# Nanobody mutations against a Cryobacterium PH domain-containing protein

Target, a PH domain-containing protein from Cryobacterium: MTHNAEDEEILKQWIRRLSQALQIVDLEVDNDLILTVAGEAAHAVSPTAAPITTFMVGYAAGLAATNSEVTSRTAVARAADVVIAVCQKPENEHPDTTGWVNTAQ

Starting nanobody, numbered sequentially rather than by an antibody scheme: QVQLQESGGGLVQAGGSLRLSCAASGNISKYYFMGWYRQAPGKEREFVAAILKDGYTDYADSVKGRFTISRDNAKNTVYLQMNSLKPEDTAVYYCASKGGLYWGQGTQVTVSS

All structures, and all gains, losses and neutral effects, are computed rather than measured.

Trial 1. Introduced into CDR1, F33->L is a predicted setback for binding. The parent's phenylalanine lies against target T74, R78 and D81, and its backbone hydrogen-bonds to D81. The leucine variant has no reliable pose, so the need for a broad ring here is only an inference.

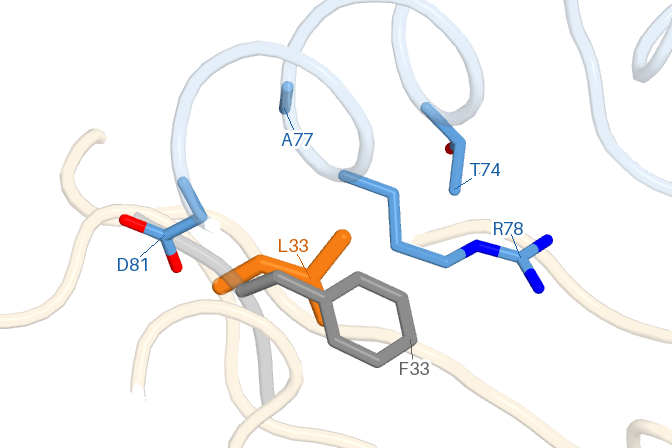
F33->L near target T74, R78 and D81, with the old side chain gray, the new one orange and target residues blue. In every panel, a dashed line is a polar contact in that particular model; a bond that most other predictions lack is treated as absent in the text.

Trial 2. Once F33->D + L52->E is made, the modelled interaction is severely undermined. L52, in CDR2, normally covers target R73, T74 and A77, next to the F33 patch. Burying two carboxylates may be costly even near arginines, but the pose is uncertain and neither mutation can be blamed alone.

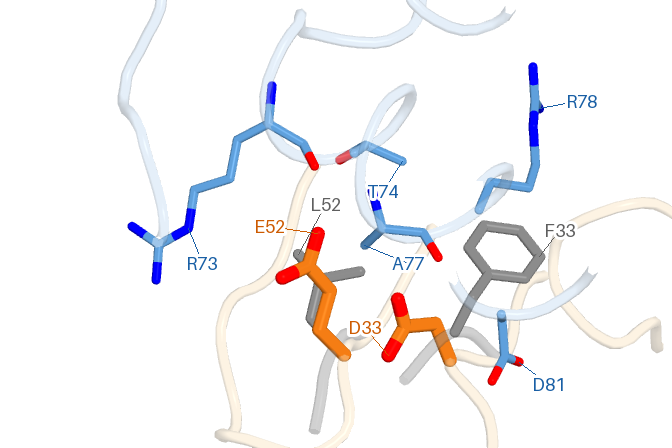
F33->D + L52->E laid onto the parent's pose, near target R73, T74, A77, R78 and D81.

Trial 3. The binder is altered by D54->E in CDR2, and its predicted grip stays about the same. The longer acid keeps the salt bridge to target R73 and adds packing against it, but approaches the like charge of target D30. These effects may cancel, and the parent keeps D54.

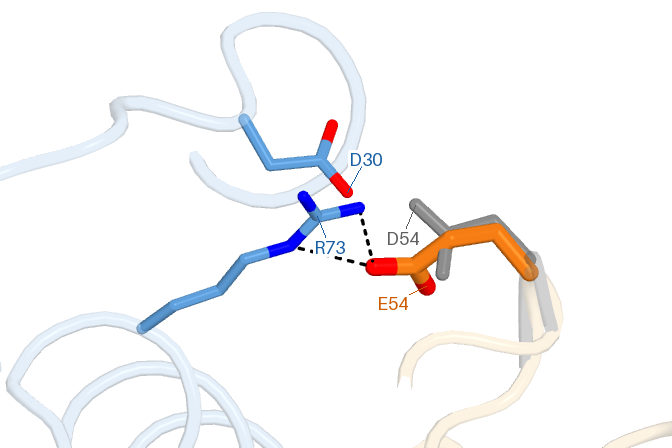
D54->E with target D30 and R73.

Trial 4. In CDR1, Y31->Q is a neutral change for predicted binding and is not kept. Both side chains only graze target D81, which suggests a peripheral position. The backbone hydrogen bond from binder K98 to D81 disappears without evident cost.

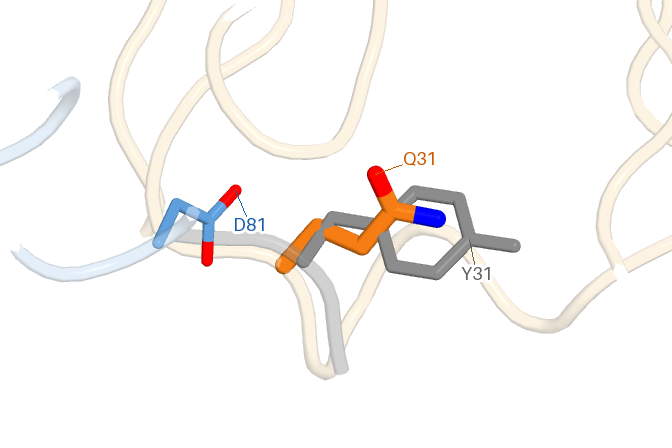
Y31->Q beside target D81.

Trial 5. With D58->H in CDR2, the computed interaction is greatly weakened. The aspartate fits against target T71 and T74, hydrogen-bonding to both hydroxyls and to the T71 backbone. A bulkier ring probably cannot reproduce this network, though the variant cannot be placed with confidence.

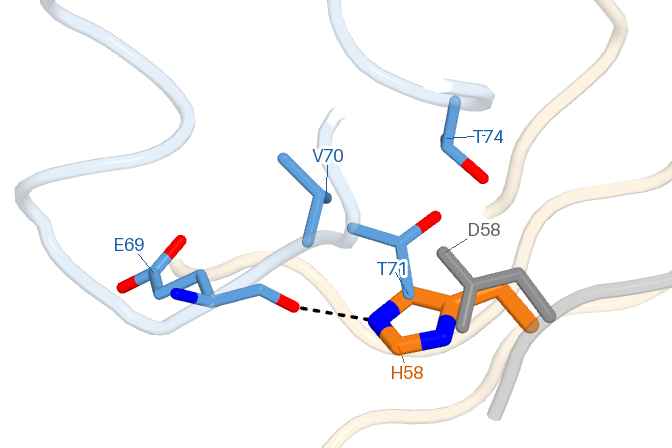
D58->H near target T71 and T74.

Trial 6. Y56->S alters CDR2, and the predicted grip loosens. Tyrosine hydrogen-bonds to target T71 and rests on R73, whereas serine seems too short for either job and scarcely reaches R73. Binder F33 and K98 also lose contacts with target D81.

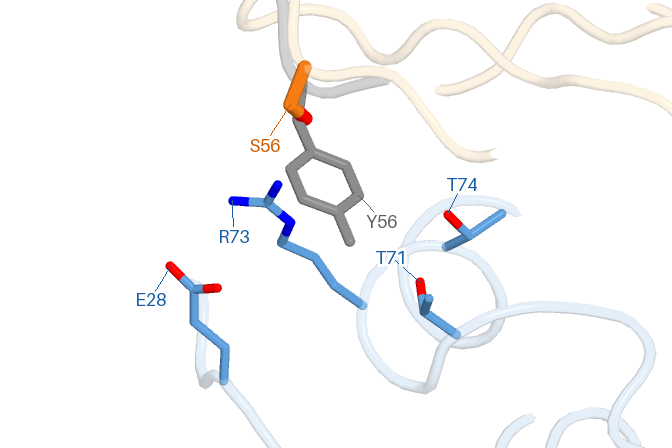
Y56->S with target T71 and R73.

Trial 7. Introduced into CDR3, G99->W is a large setback for predicted binding. The glycine sits in light contact with target R78, D81 and V82. There may be no room for an indole, but the model settles on no dependable pose to show a clash.

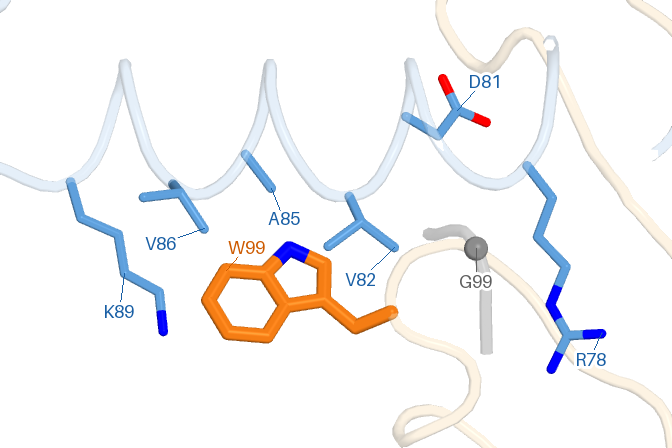
G99->W near target R78, D81 and V82.

Trial 8. Once K98->R + Y102->R is made in CDR3, the modelled interaction is strengthened, and this variant becomes the parent. R98 keeps the packing on target A85 and now lies against D81, forming a salt bridge where K98 offered a backbone hydrogen bond. R102 bonds to the backbone of target N92, whereas Y102 had no stable contact. Binder F33 loses its packing on D81. Either arginine, or both, could account for the gain.

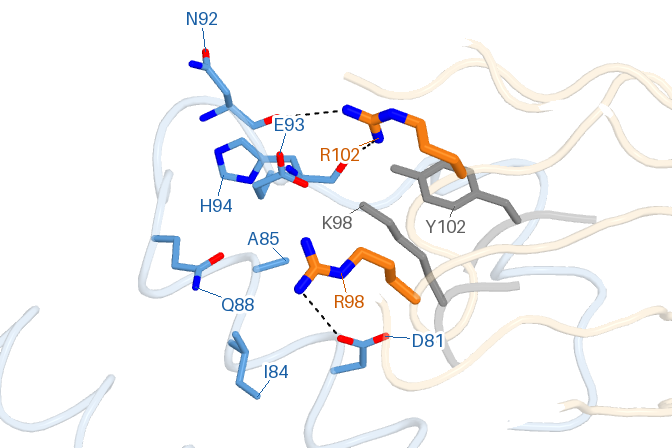
K98->R + Y102->R with target D81, A85 and N92.

Trial 9. The binder takes Y56->Q, and its predicted hold slackens. Glutamine packs against target R73 and hydrogen-bonds to it, but the bond to T71 is gone. Together with the serine result, this suggests that tyrosine's value lies in engaging both target residues at once.

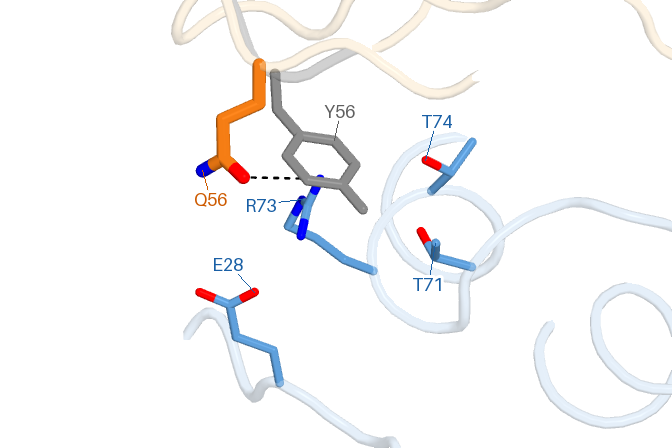
Y56->Q with target T71 and R73.

Trial 10. D58->S is a major setback for computed binding. Serine keeps a hydrogen bond to target T74 but loses the packing and both bonds to T71, while binder R98 stops packing on target D81. Since histidine also fares badly, the site appears to need a compact group that accepts several hydrogen bonds.

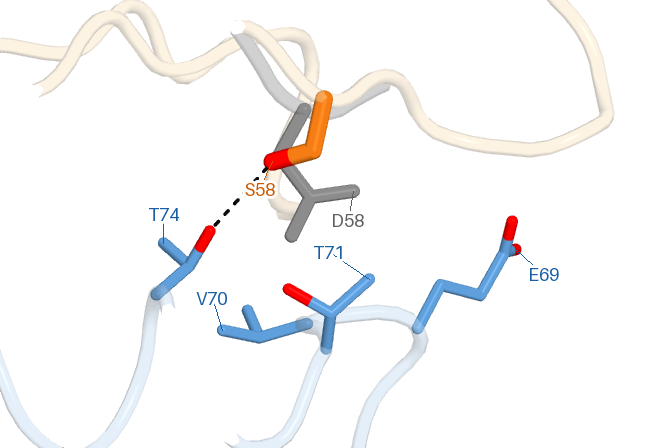
D58->S with target T71 and T74.

Trial 11. With L101->Y in CDR3, the predicted interaction is strengthened, giving a new parent. Leucine touches target V82 and P95. Tyrosine gives up V82 but spreads across A85, V86, K89 and P95, and makes a backbone-to-backbone hydrogen bond with D96. The larger ring plausibly ties this target helix to the following loop. Nearby, binder R98 gains a hydrogen bond to target Q88, binder G99 gains a backbone bond to target R78, and binder W103 settles against target D96.

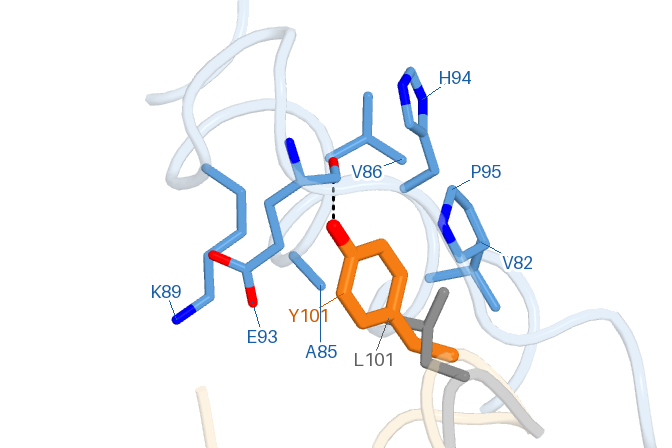
L101->Y with target V82, A85, V86, K89 and P95.

Trial 12. The binder is altered by Y32->N + R102->K, and its modelled grip loosens. In CDR1, Y32 covers target L33, D81 and I84; asparagine adds a hydrogen bond to D81 but loses I84. In this parent, R102 forms a salt bridge with target E93 and bonds to the H94 backbone, whereas lysine only brushes D96. Both positions lose contacts, so their shares of the decline are unclear.

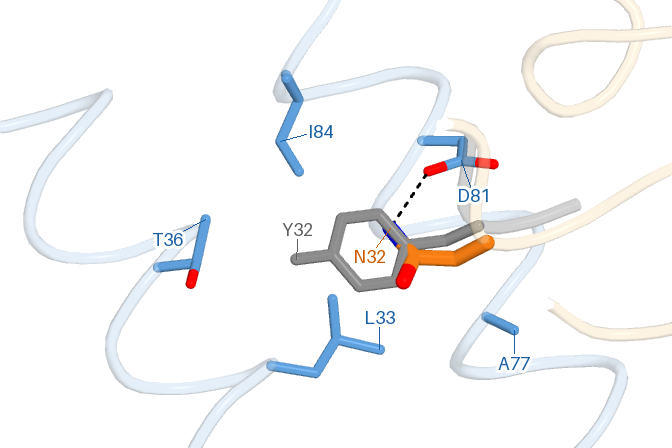
Y32->N with target L33, D81 and I84.

Trial 13. D54->T is a setback for predicted binding. Threonine removes the like-charge pairing with target D30 but also the salt bridge to R73. Because glutamate is tolerated here, the bridge seems to be worth more than the repulsion costs.

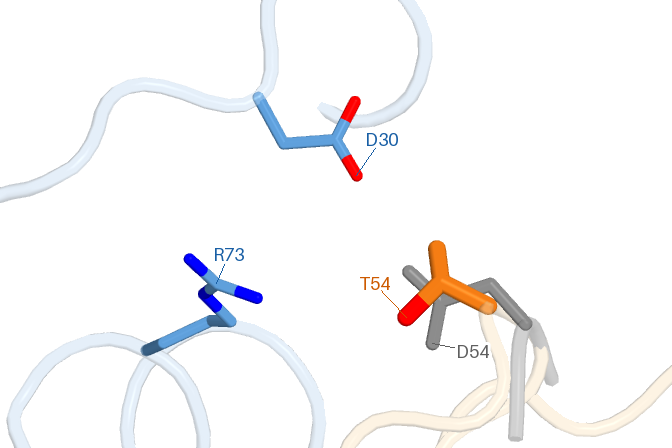
D54->T with target D30 and R73.

Trial 14. Once Y32->H is made, the computed interaction is sharply undermined. Histidine keeps the packing on target L33 and D81 and the backbone bond to D81, but like asparagine it misses I84. Binder G99 also loses its bond to target R78. Tyrosine's reach toward the hydrophobic I84 probably matters, though the contacts do not fully explain so large a drop.

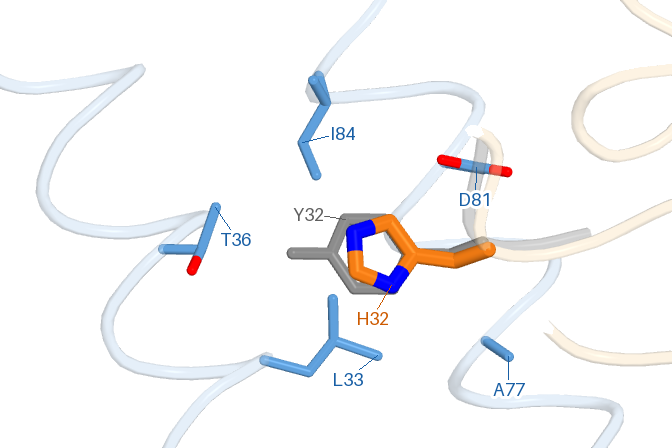
Y32->H with target L33, D81 and I84.

Trial 15. R102->F alters CDR3, and the predicted grip tightens, so this variant becomes the parent. Phenylalanine gives up the bonds to target E93 and H94 and only skims K89. Elsewhere, binder F47 and L52 gain packing on target E69 and T74 respectively, and the G99 bond is lost. Those same two gains appear in trial 12, so the contacts do not explain the improvement. They do suggest that the E93 salt bridge is dispensable.

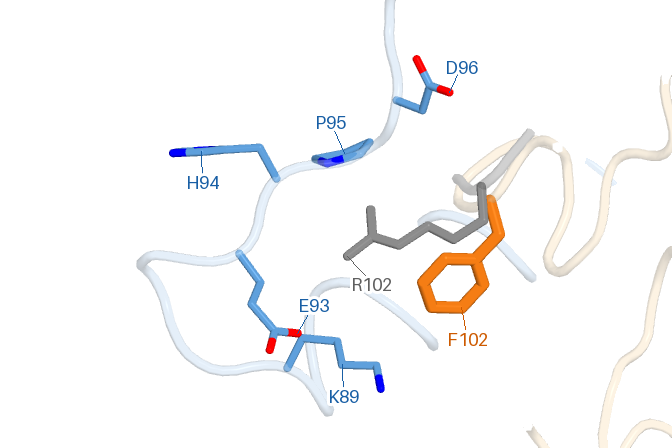
R102->F with target K89, E93 and H94.

Trial 16. Introduced into this parent, R98->H is a setback for modelled binding. Histidine retains the packing on target D81 and A85 and a backbone bond with V82, but loses the D81 salt bridge and the Q88 hydrogen bond. Being shorter and mostly uncharged, it probably cannot serve both partners as arginine does.

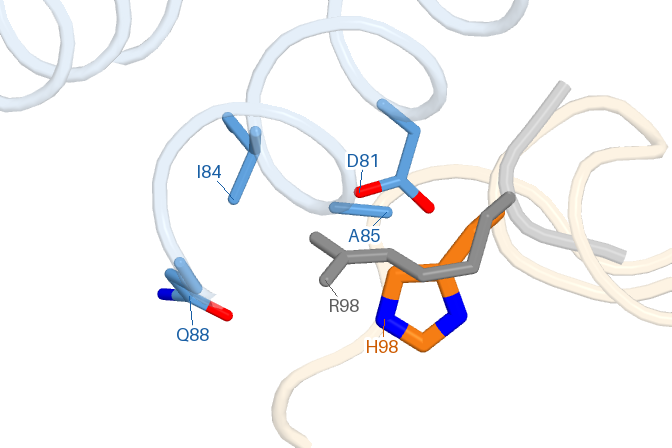
R98->H with target D81, A85 and Q88.

The best design is that of trial 15, which carries K98->R + L101->Y + Y102->F relative to the start. It is predicted to bind far better than the starting nanobody, and its interface is modelled with confidence.

Final sequence: QVQLQESGGGLVQAGGSLRLSCAASGNISKYYFMGWYRQAPGKEREFVAAILKDGYTDYADSVKGRFTISRDNAKNTVYLQMNSLKPEDTAVYYCASRGGYFWGQGTQVTVSS

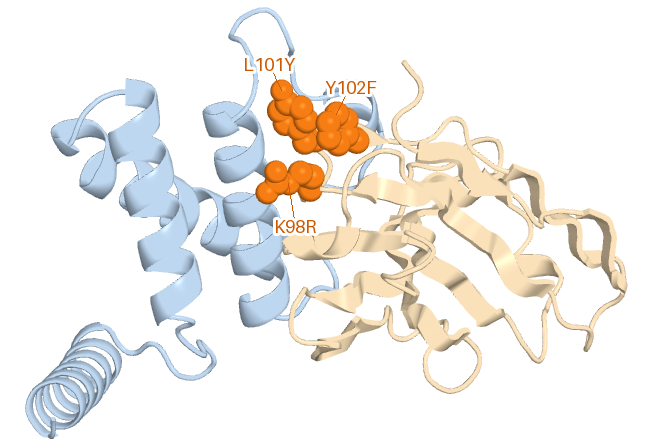
The final complex, with the target pale blue, the binder pale orange and side chains that differ from the start as orange spheres.

The predictions favor a binder that follows the target helix from R73 to Q88 and holds the loops at both ends. Around target D81, they favor binder Y32 reaching target L33 and I84, binder F33 covering target T74 and R78, and binder R98 linking target D81 and Q88. In CDR2, they favor the compact carboxylate of D58 at target T71 and T74, tyrosine at 56 spanning target T71 and R73, and either acid at 54 pairing with R73. Nonpolar L52 lies alongside, though it is never tested alone.

At the far end, tyrosine at binder 101 suits the surface from target A85 to P95, and phenylalanine is preferred to arginine at 102 for unclear reasons. The binder's framework also contributes in the model, with Y37 bonding to target R78, R45 pairing with the backbone of target N102 and A104, and F47 covering target E69 and V70. The predictions argue against shrinking the aromatics at binder 32, 33 and 56, putting acids at 33 and 52 together, removing the charge at 54, 58 or 98, and crowding G99 with a large side chain.